The binder, a nanobody, covered a largely hydrophobic surface of a DUF1934 domain-containing protein, formed by β-strands and bordered by loops and a short helix.

Target sequence: MKNVTLKISGGEFGMPEDAEGNVEIITEGKLYKRNGKTYLRYDELPISGLEGCVTTLIMDNERVKMKRSGDDRGTGEIVFEKGKRYFSEYETPMGILPLEVLTNHVNYRLNEDGYGDVDIDYHISLDGLIDGRNMIKISVSE

Starting nanobody: QVQLVETGGGLVQPGGSLRLSCTASGFYFPFNADTWYRQAPGKQRELVAVIMRGSGRTNYTDSVRGRFTISRDNTKNMVYLQMNSLKPEDTAVYYCNVFLGYSWGQGTQVTVSS

Nothing was measured in a lab: structures were predicted, and each outcome was judged by a computed interface score. Numbering is sequential along each chain, not by an antibody scheme.

Initially, the binder's CDR1 loop lay across the strands and helix, CDR2 met target Glu12 and Ile130, and CDR3 reached target Leu50, Tyr90 and Leu126. Each design was made from the reference, the best sequence so far.

## Design 1: CDR1 and CDR2

Mutating phenylalanine 29 to methionine, asparagine 32 to serine, methionine 52 to arginine and asparagine 59 to leucine left the score about level. Met29 kept contact with target Ile8 and Ile136. Hydrogen bonds to the target backbone at Gly21 and Leu129 disappeared, perhaps offset by one from Arg52 to target Asp131. The start remained the reference.

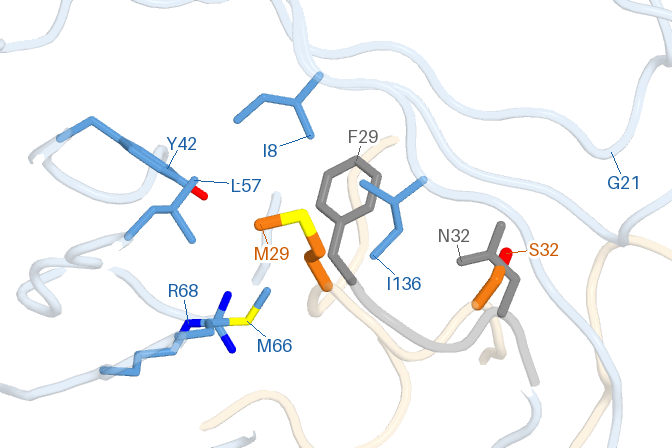
Phenylalanine 29 to methionine and asparagine 32 to serine (old side chains gray, new orange), with target Ile8 and Gly21 (blue). Only one of the repeated predictions is pictured each time, with dashes for its possible hydrogen bonds; the text goes by what most predictions agree on, which may be fewer bonds.

## Design 2: CDR1 and position 100

With glycine 26 to phenylalanine, phenylalanine 27 to isoleucine, tyrosine 28 to phenylalanine and leucine 100 to glycine, the design was expected to be a stronger binder. Phe26 rested against target Ile47 and Gly49, Ile27 retained most of the old hydrophobic contacts, and Phe28 reached target Tyr90, which position 100 largely released. The added CDR1 packing may have outweighed that loss. This became the reference.

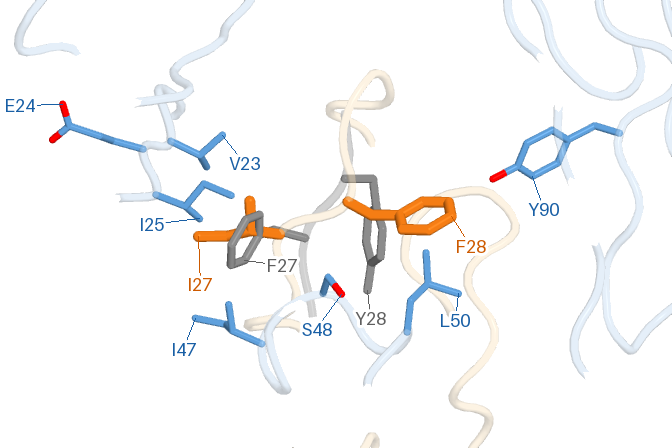
Phenylalanine 27 to isoleucine and tyrosine 28 to phenylalanine, with target Ile47 and Tyr90.

## Design 3: CDR3 and position 55

Serine 55 to tyrosine, phenylalanine 99 to tyrosine, glycine 101 to glutamate and tyrosine 102 to glutamate together scored below the reference. Tyr99 loosened from target Leu126 and Ile130. Glu102 gave up the ring's contacts with target Leu50, Thr92 and Pro93 and sat near target Glu51, where like charges probably repelled.

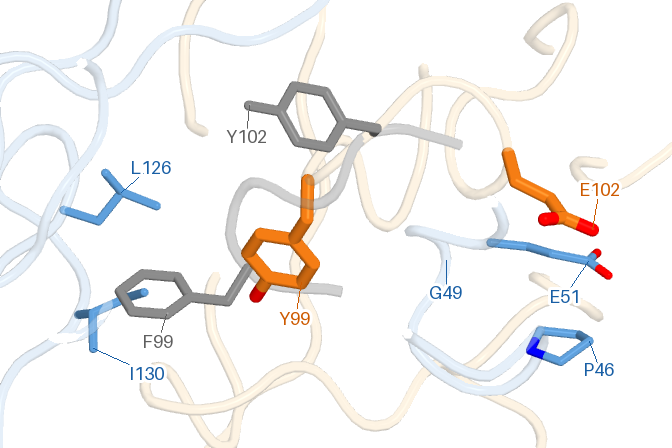
Tyrosine 102 to glutamate and phenylalanine 99 to tyrosine, old binder overlaid on the new pose, with target Glu51 and Leu126.

## Design 4: Position 30

Proline 30 to leucine made no clear difference and was not kept. Leucine exchanged target Ile78 for Met66 while preserving contact with target Phe80 and a backbone hydrogen bond to target Tyr122, suggesting room for either nonpolar residue.

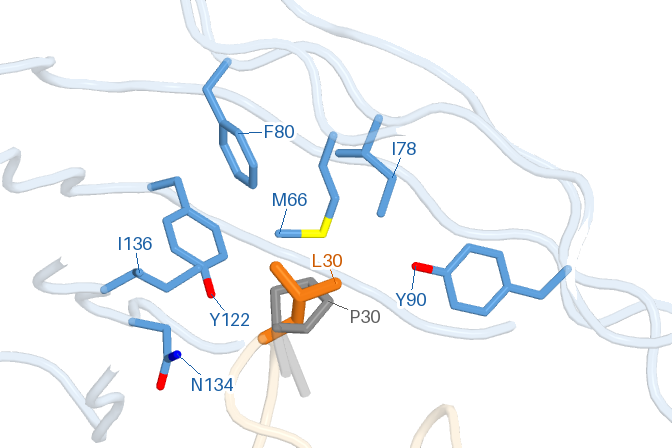
Proline 30 to leucine, with target Met66, Phe80 and Tyr122.

## Design 5: Position 50

Valine 50 to tryptophan scored alongside the reference, which stayed. Both side chains lay against target Ile130, so the extra bulk found no new partner.

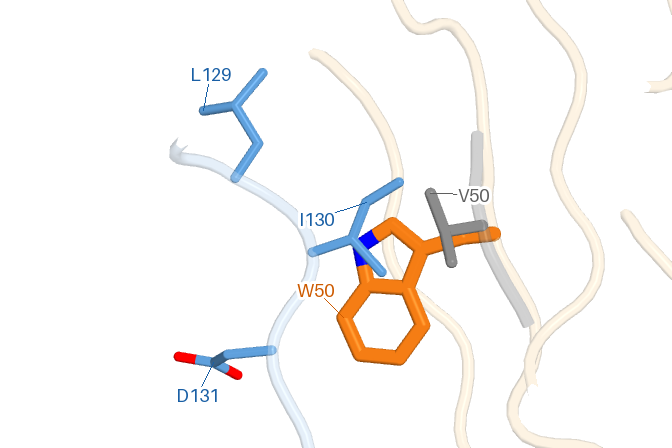
Valine 50 to tryptophan, with target Ile130.

## Design 6: CDR1

The combination of phenylalanine 26 to glycine, isoleucine 27 to phenylalanine, phenylalanine 28 to tyrosine and proline 30 to glycine was inferior by the score. Gly30 lost proline's packing against target Ile78, Phe80 and Tyr122, and its neighbors changed partners. Flexible glycine may have unsettled the loop.

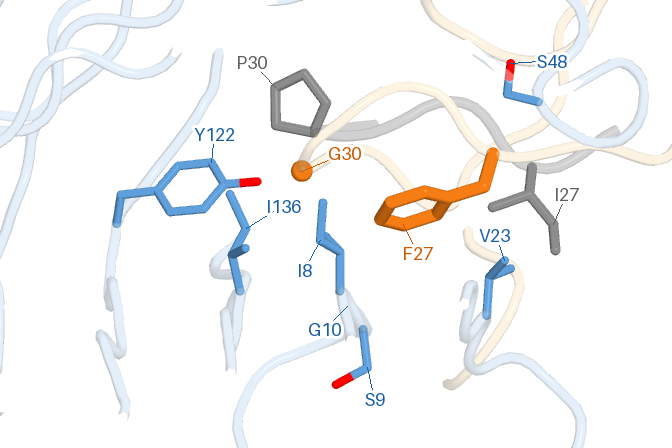
Isoleucine 27 to phenylalanine and proline 30 to glycine, with target Val23 and Tyr122.

## Design 7: CDR1 and CDR2

Changing phenylalanine 31 to isoleucine, alanine 33 to leucine, methionine 52 to serine and asparagine 59 to tyrosine put the score far below the reference. Phe31 had nestled among target Ile78, Tyr90, Leu99 and Ile124, and Asn59 had hydrogen-bonded to target Leu129. The mutant could not be placed reliably, leaving the cause uncertain.

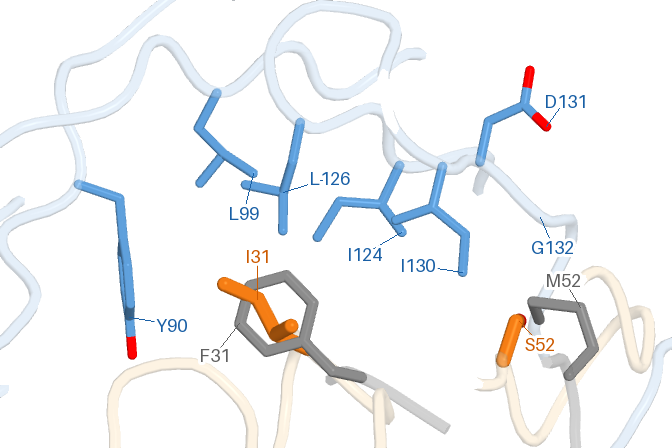
Phenylalanine 31 to isoleucine and methionine 52 to serine, with target Tyr90, Ile124 and Ile130.

## Design 8: Position 102

Tyrosine 102 to leucine roughly tied with the reference and was set aside. A hydrogen bond to the backbone of target Glu91 vanished, but leucine still covered target Leu50 and Thr92. Hydrophobic packing apparently sufficed.

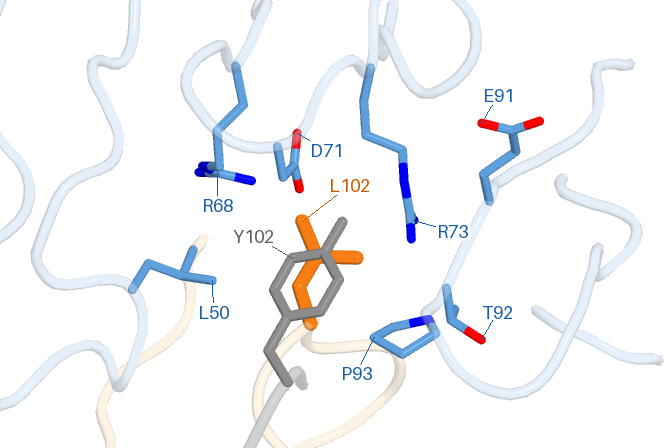
Tyrosine 102 to leucine, with target Leu50 and Thr92.

## Design 9: CDR1 and position 101

After isoleucine 27 to phenylalanine, phenylalanine 28 to tyrosine, proline 30 to leucine and glycine 101 to serine, the score hardly moved, and the reference stood. Phe27 still met target Val23 and Ile47, and Leu30 met target Ile78 and Tyr122. Design 6 shared the first two mutations, so its glycines were the likelier problem there.

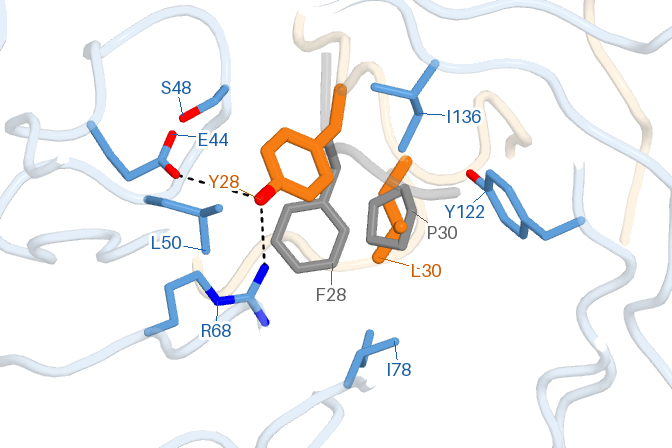
Proline 30 to leucine and phenylalanine 28 to tyrosine, with target Leu50 and Ile78.

## Design 10: CDR1 and CDR3

Phenylalanine 28 to leucine, phenylalanine 29 to arginine, tyrosine 102 to methionine and serine 103 to asparagine were expected to make a weaker binder. Arg29 abandoned target Ile8, Val23 and Ile25, plausibly because its charge suited that nonpolar patch poorly. Met102 also lost the tyrosine's packing.

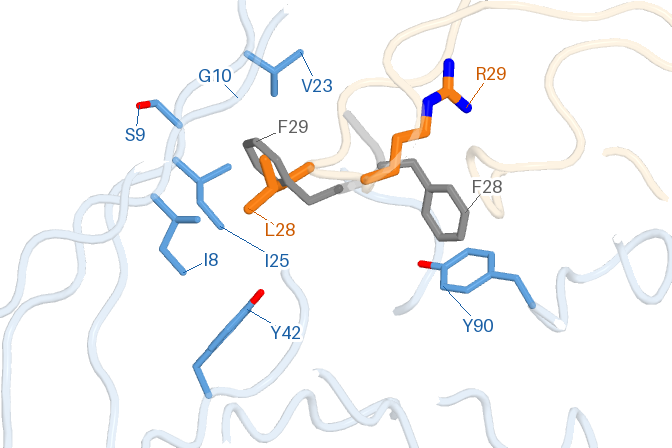
Phenylalanine 29 to arginine and phenylalanine 28 to leucine, with target Ile8 and Ile25.

## Design 11: CDR3 and position 55

Serine 55 to tyrosine, phenylalanine 99 to tyrosine, glycine 100 to leucine and glycine 101 to tryptophan scored on a par with the reference and were dropped. Trp101 gained target Thr92 and Pro93, while Tyr102 lost its Thr92 contact. Since Tyr55 and Tyr99 were tolerated here, the glutamates probably hurt design 3.

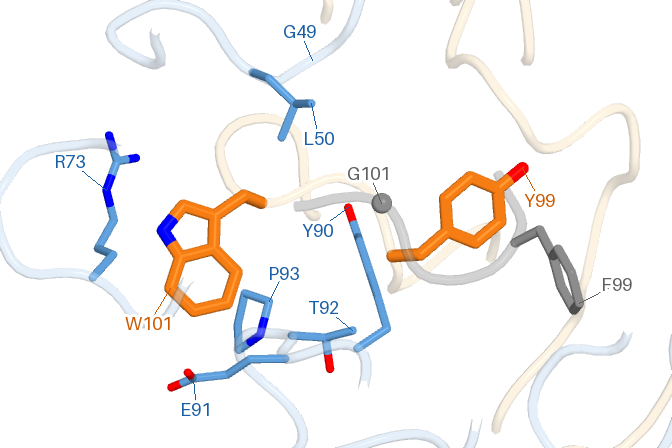
Glycine 101 to tryptophan and phenylalanine 99 to tyrosine, old binder overlaid on the new pose, with target Tyr90 and Pro93.

## Design 12: All three loops

A design carrying isoleucine 27 to tyrosine, phenylalanine 31 to serine, serine 55 to asparagine and glycine 100 to leucine was inferior by the score. Tyr27 lost target Ile25 and Ile47, and small, polar Ser31 made no lasting contact. Leu100 took over target Tyr90 and Leu99, apparently without making up for those losses.

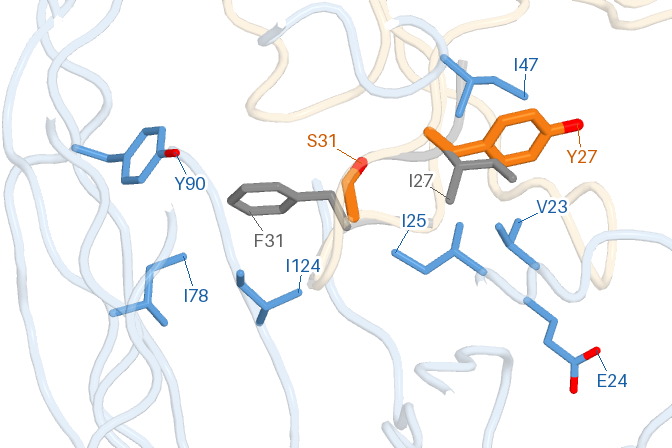
Isoleucine 27 to tyrosine and phenylalanine 31 to serine, with target Val23 and Ile124.

## Design 13: CDR1 and CDR3

Phenylalanine 26 to glycine, phenylalanine 28 to asparagine, phenylalanine 99 to leucine and glycine 101 to serine together scored above the reference. Gly26 gave up packing, but Asn28 traded hydrophobic contacts for a hydrogen bond to the backbone of target Ser48. Leu99 still covered target Leu126 and Ile130, and Phe31 shifted toward that pair. Shedding bulky rings may have let the loops settle. All four mutations entered the reference.

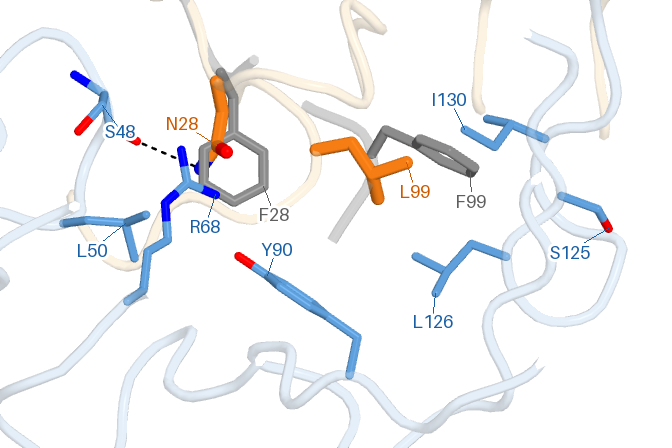
Phenylalanine 28 to asparagine and phenylalanine 99 to leucine, with target Ser48 and Leu126.

## Design 14: CDR1 and CDR3

With isoleucine 27 to valine, phenylalanine 31 to asparagine, tyrosine 102 to glutamine and serine 103 to asparagine, a much weaker binder was expected. Phe31 had engaged target Tyr90, Ile124, Leu126 and Ile130, whereas Asn31 only grazed Ile124. Gln102 retained just target Leu50. The polar amides seemed poor substitutes for broad rings.

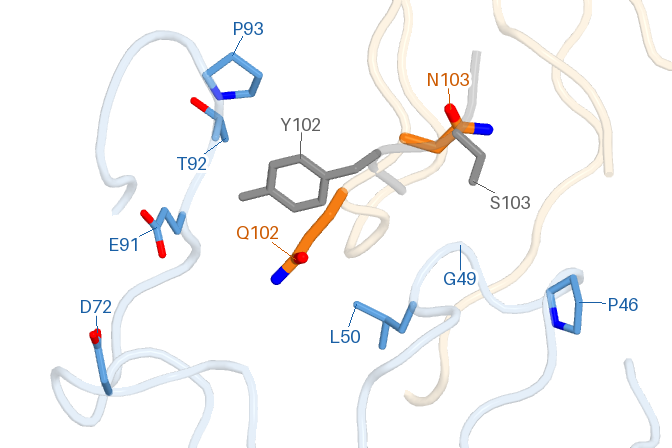
Tyrosine 102 to glutamine and serine 103 to asparagine, with target Gly49 and Leu50.

## Design 15: All three loops

Proline 30 to aspartate, glycine 54 to threonine, serine 101 to alanine and tyrosine 102 to arginine gave a design far inferior by the score. Asp30 formed a salt bridge with target Arg68 but surrendered proline's hydrophobic packing, while Arg102 approached the similarly charged target Arg73. Lost packing and repulsion probably outweighed the new bonds.

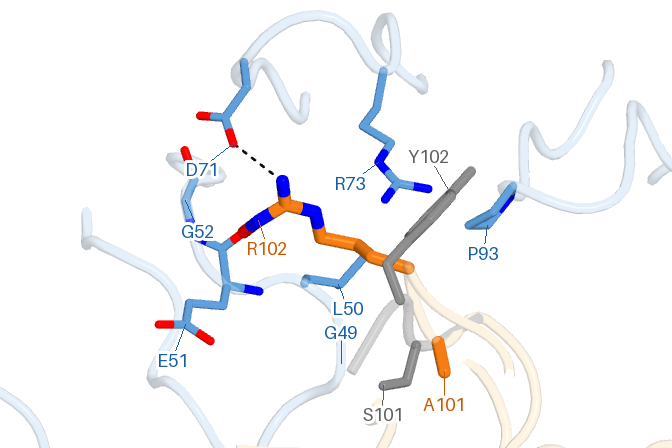
Tyrosine 102 to arginine and serine 101 to alanine, with target Gly49 and Arg73.

## Design 16: Position 29

Phenylalanine 29 to histidine scored above the reference and was kept. The smaller, more polar ring stayed against target Ile8 and Ser9, and its backbone still bonded to target Arg68, but it released target Gly10, Ile25 and Ile136. Elsewhere, binder Asn74 gained a backbone hydrogen bond with target Gly21, and Ser101 settled against target Gly49. These may have helped, since histidine's own contacts did not explain the gain.

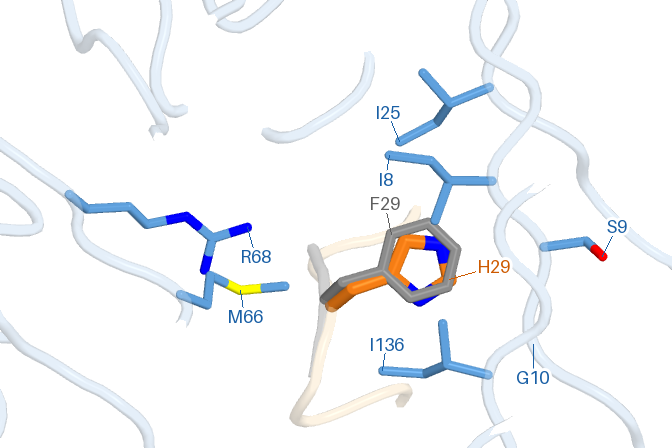
Phenylalanine 29 to histidine, with target Ile8, Ser9 and Arg68.

## The resulting interface

Design 16 was the best overall and scored far above the start. It differed from it at Ile27, Asn28, His29, Leu99, Gly100 and Ser101.

Final nanobody: QVQLVETGGGLVQPGGSLRLSCTASGINHPFNADTWYRQAPGKQRELVAVIMRGSGRTNYTDSVRGRFTISRDNTKNMVYLQMNSLKPEDTAVYYCNVLGSYSWGQGTQVTVSS

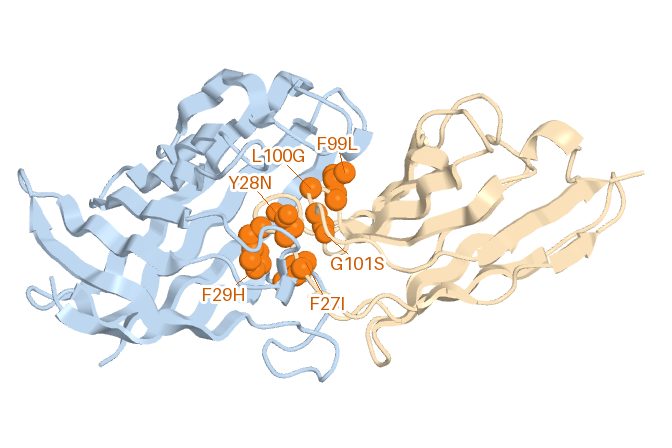
The final complex, target pale blue and binder pale orange, with side chains changed from the start as orange spheres.

The predictions favored an interface carried by CDR1 and CDR3. At its center were a nonpolar residue 30 (proline or leucine) near target Tyr122, and Phe31 against target Tyr90 and Ile124. Leu99 covered target Leu126 and Ile130, while tyrosine or leucine at 102 covered target Leu50 and Thr92. Ile27 and Asn28 hydrogen-bonded to the target helix backbone, and histidine at 29 was the only gain traced to a single mutation.

Extra bulk at binder positions 50 and 101 brought no evident benefit. The predictions argued against arginine at 29, glycine or aspartate at 30, removing the ring at 31, and charged residues, glutamine or methionine at 102, although each was tested only alongside other mutations.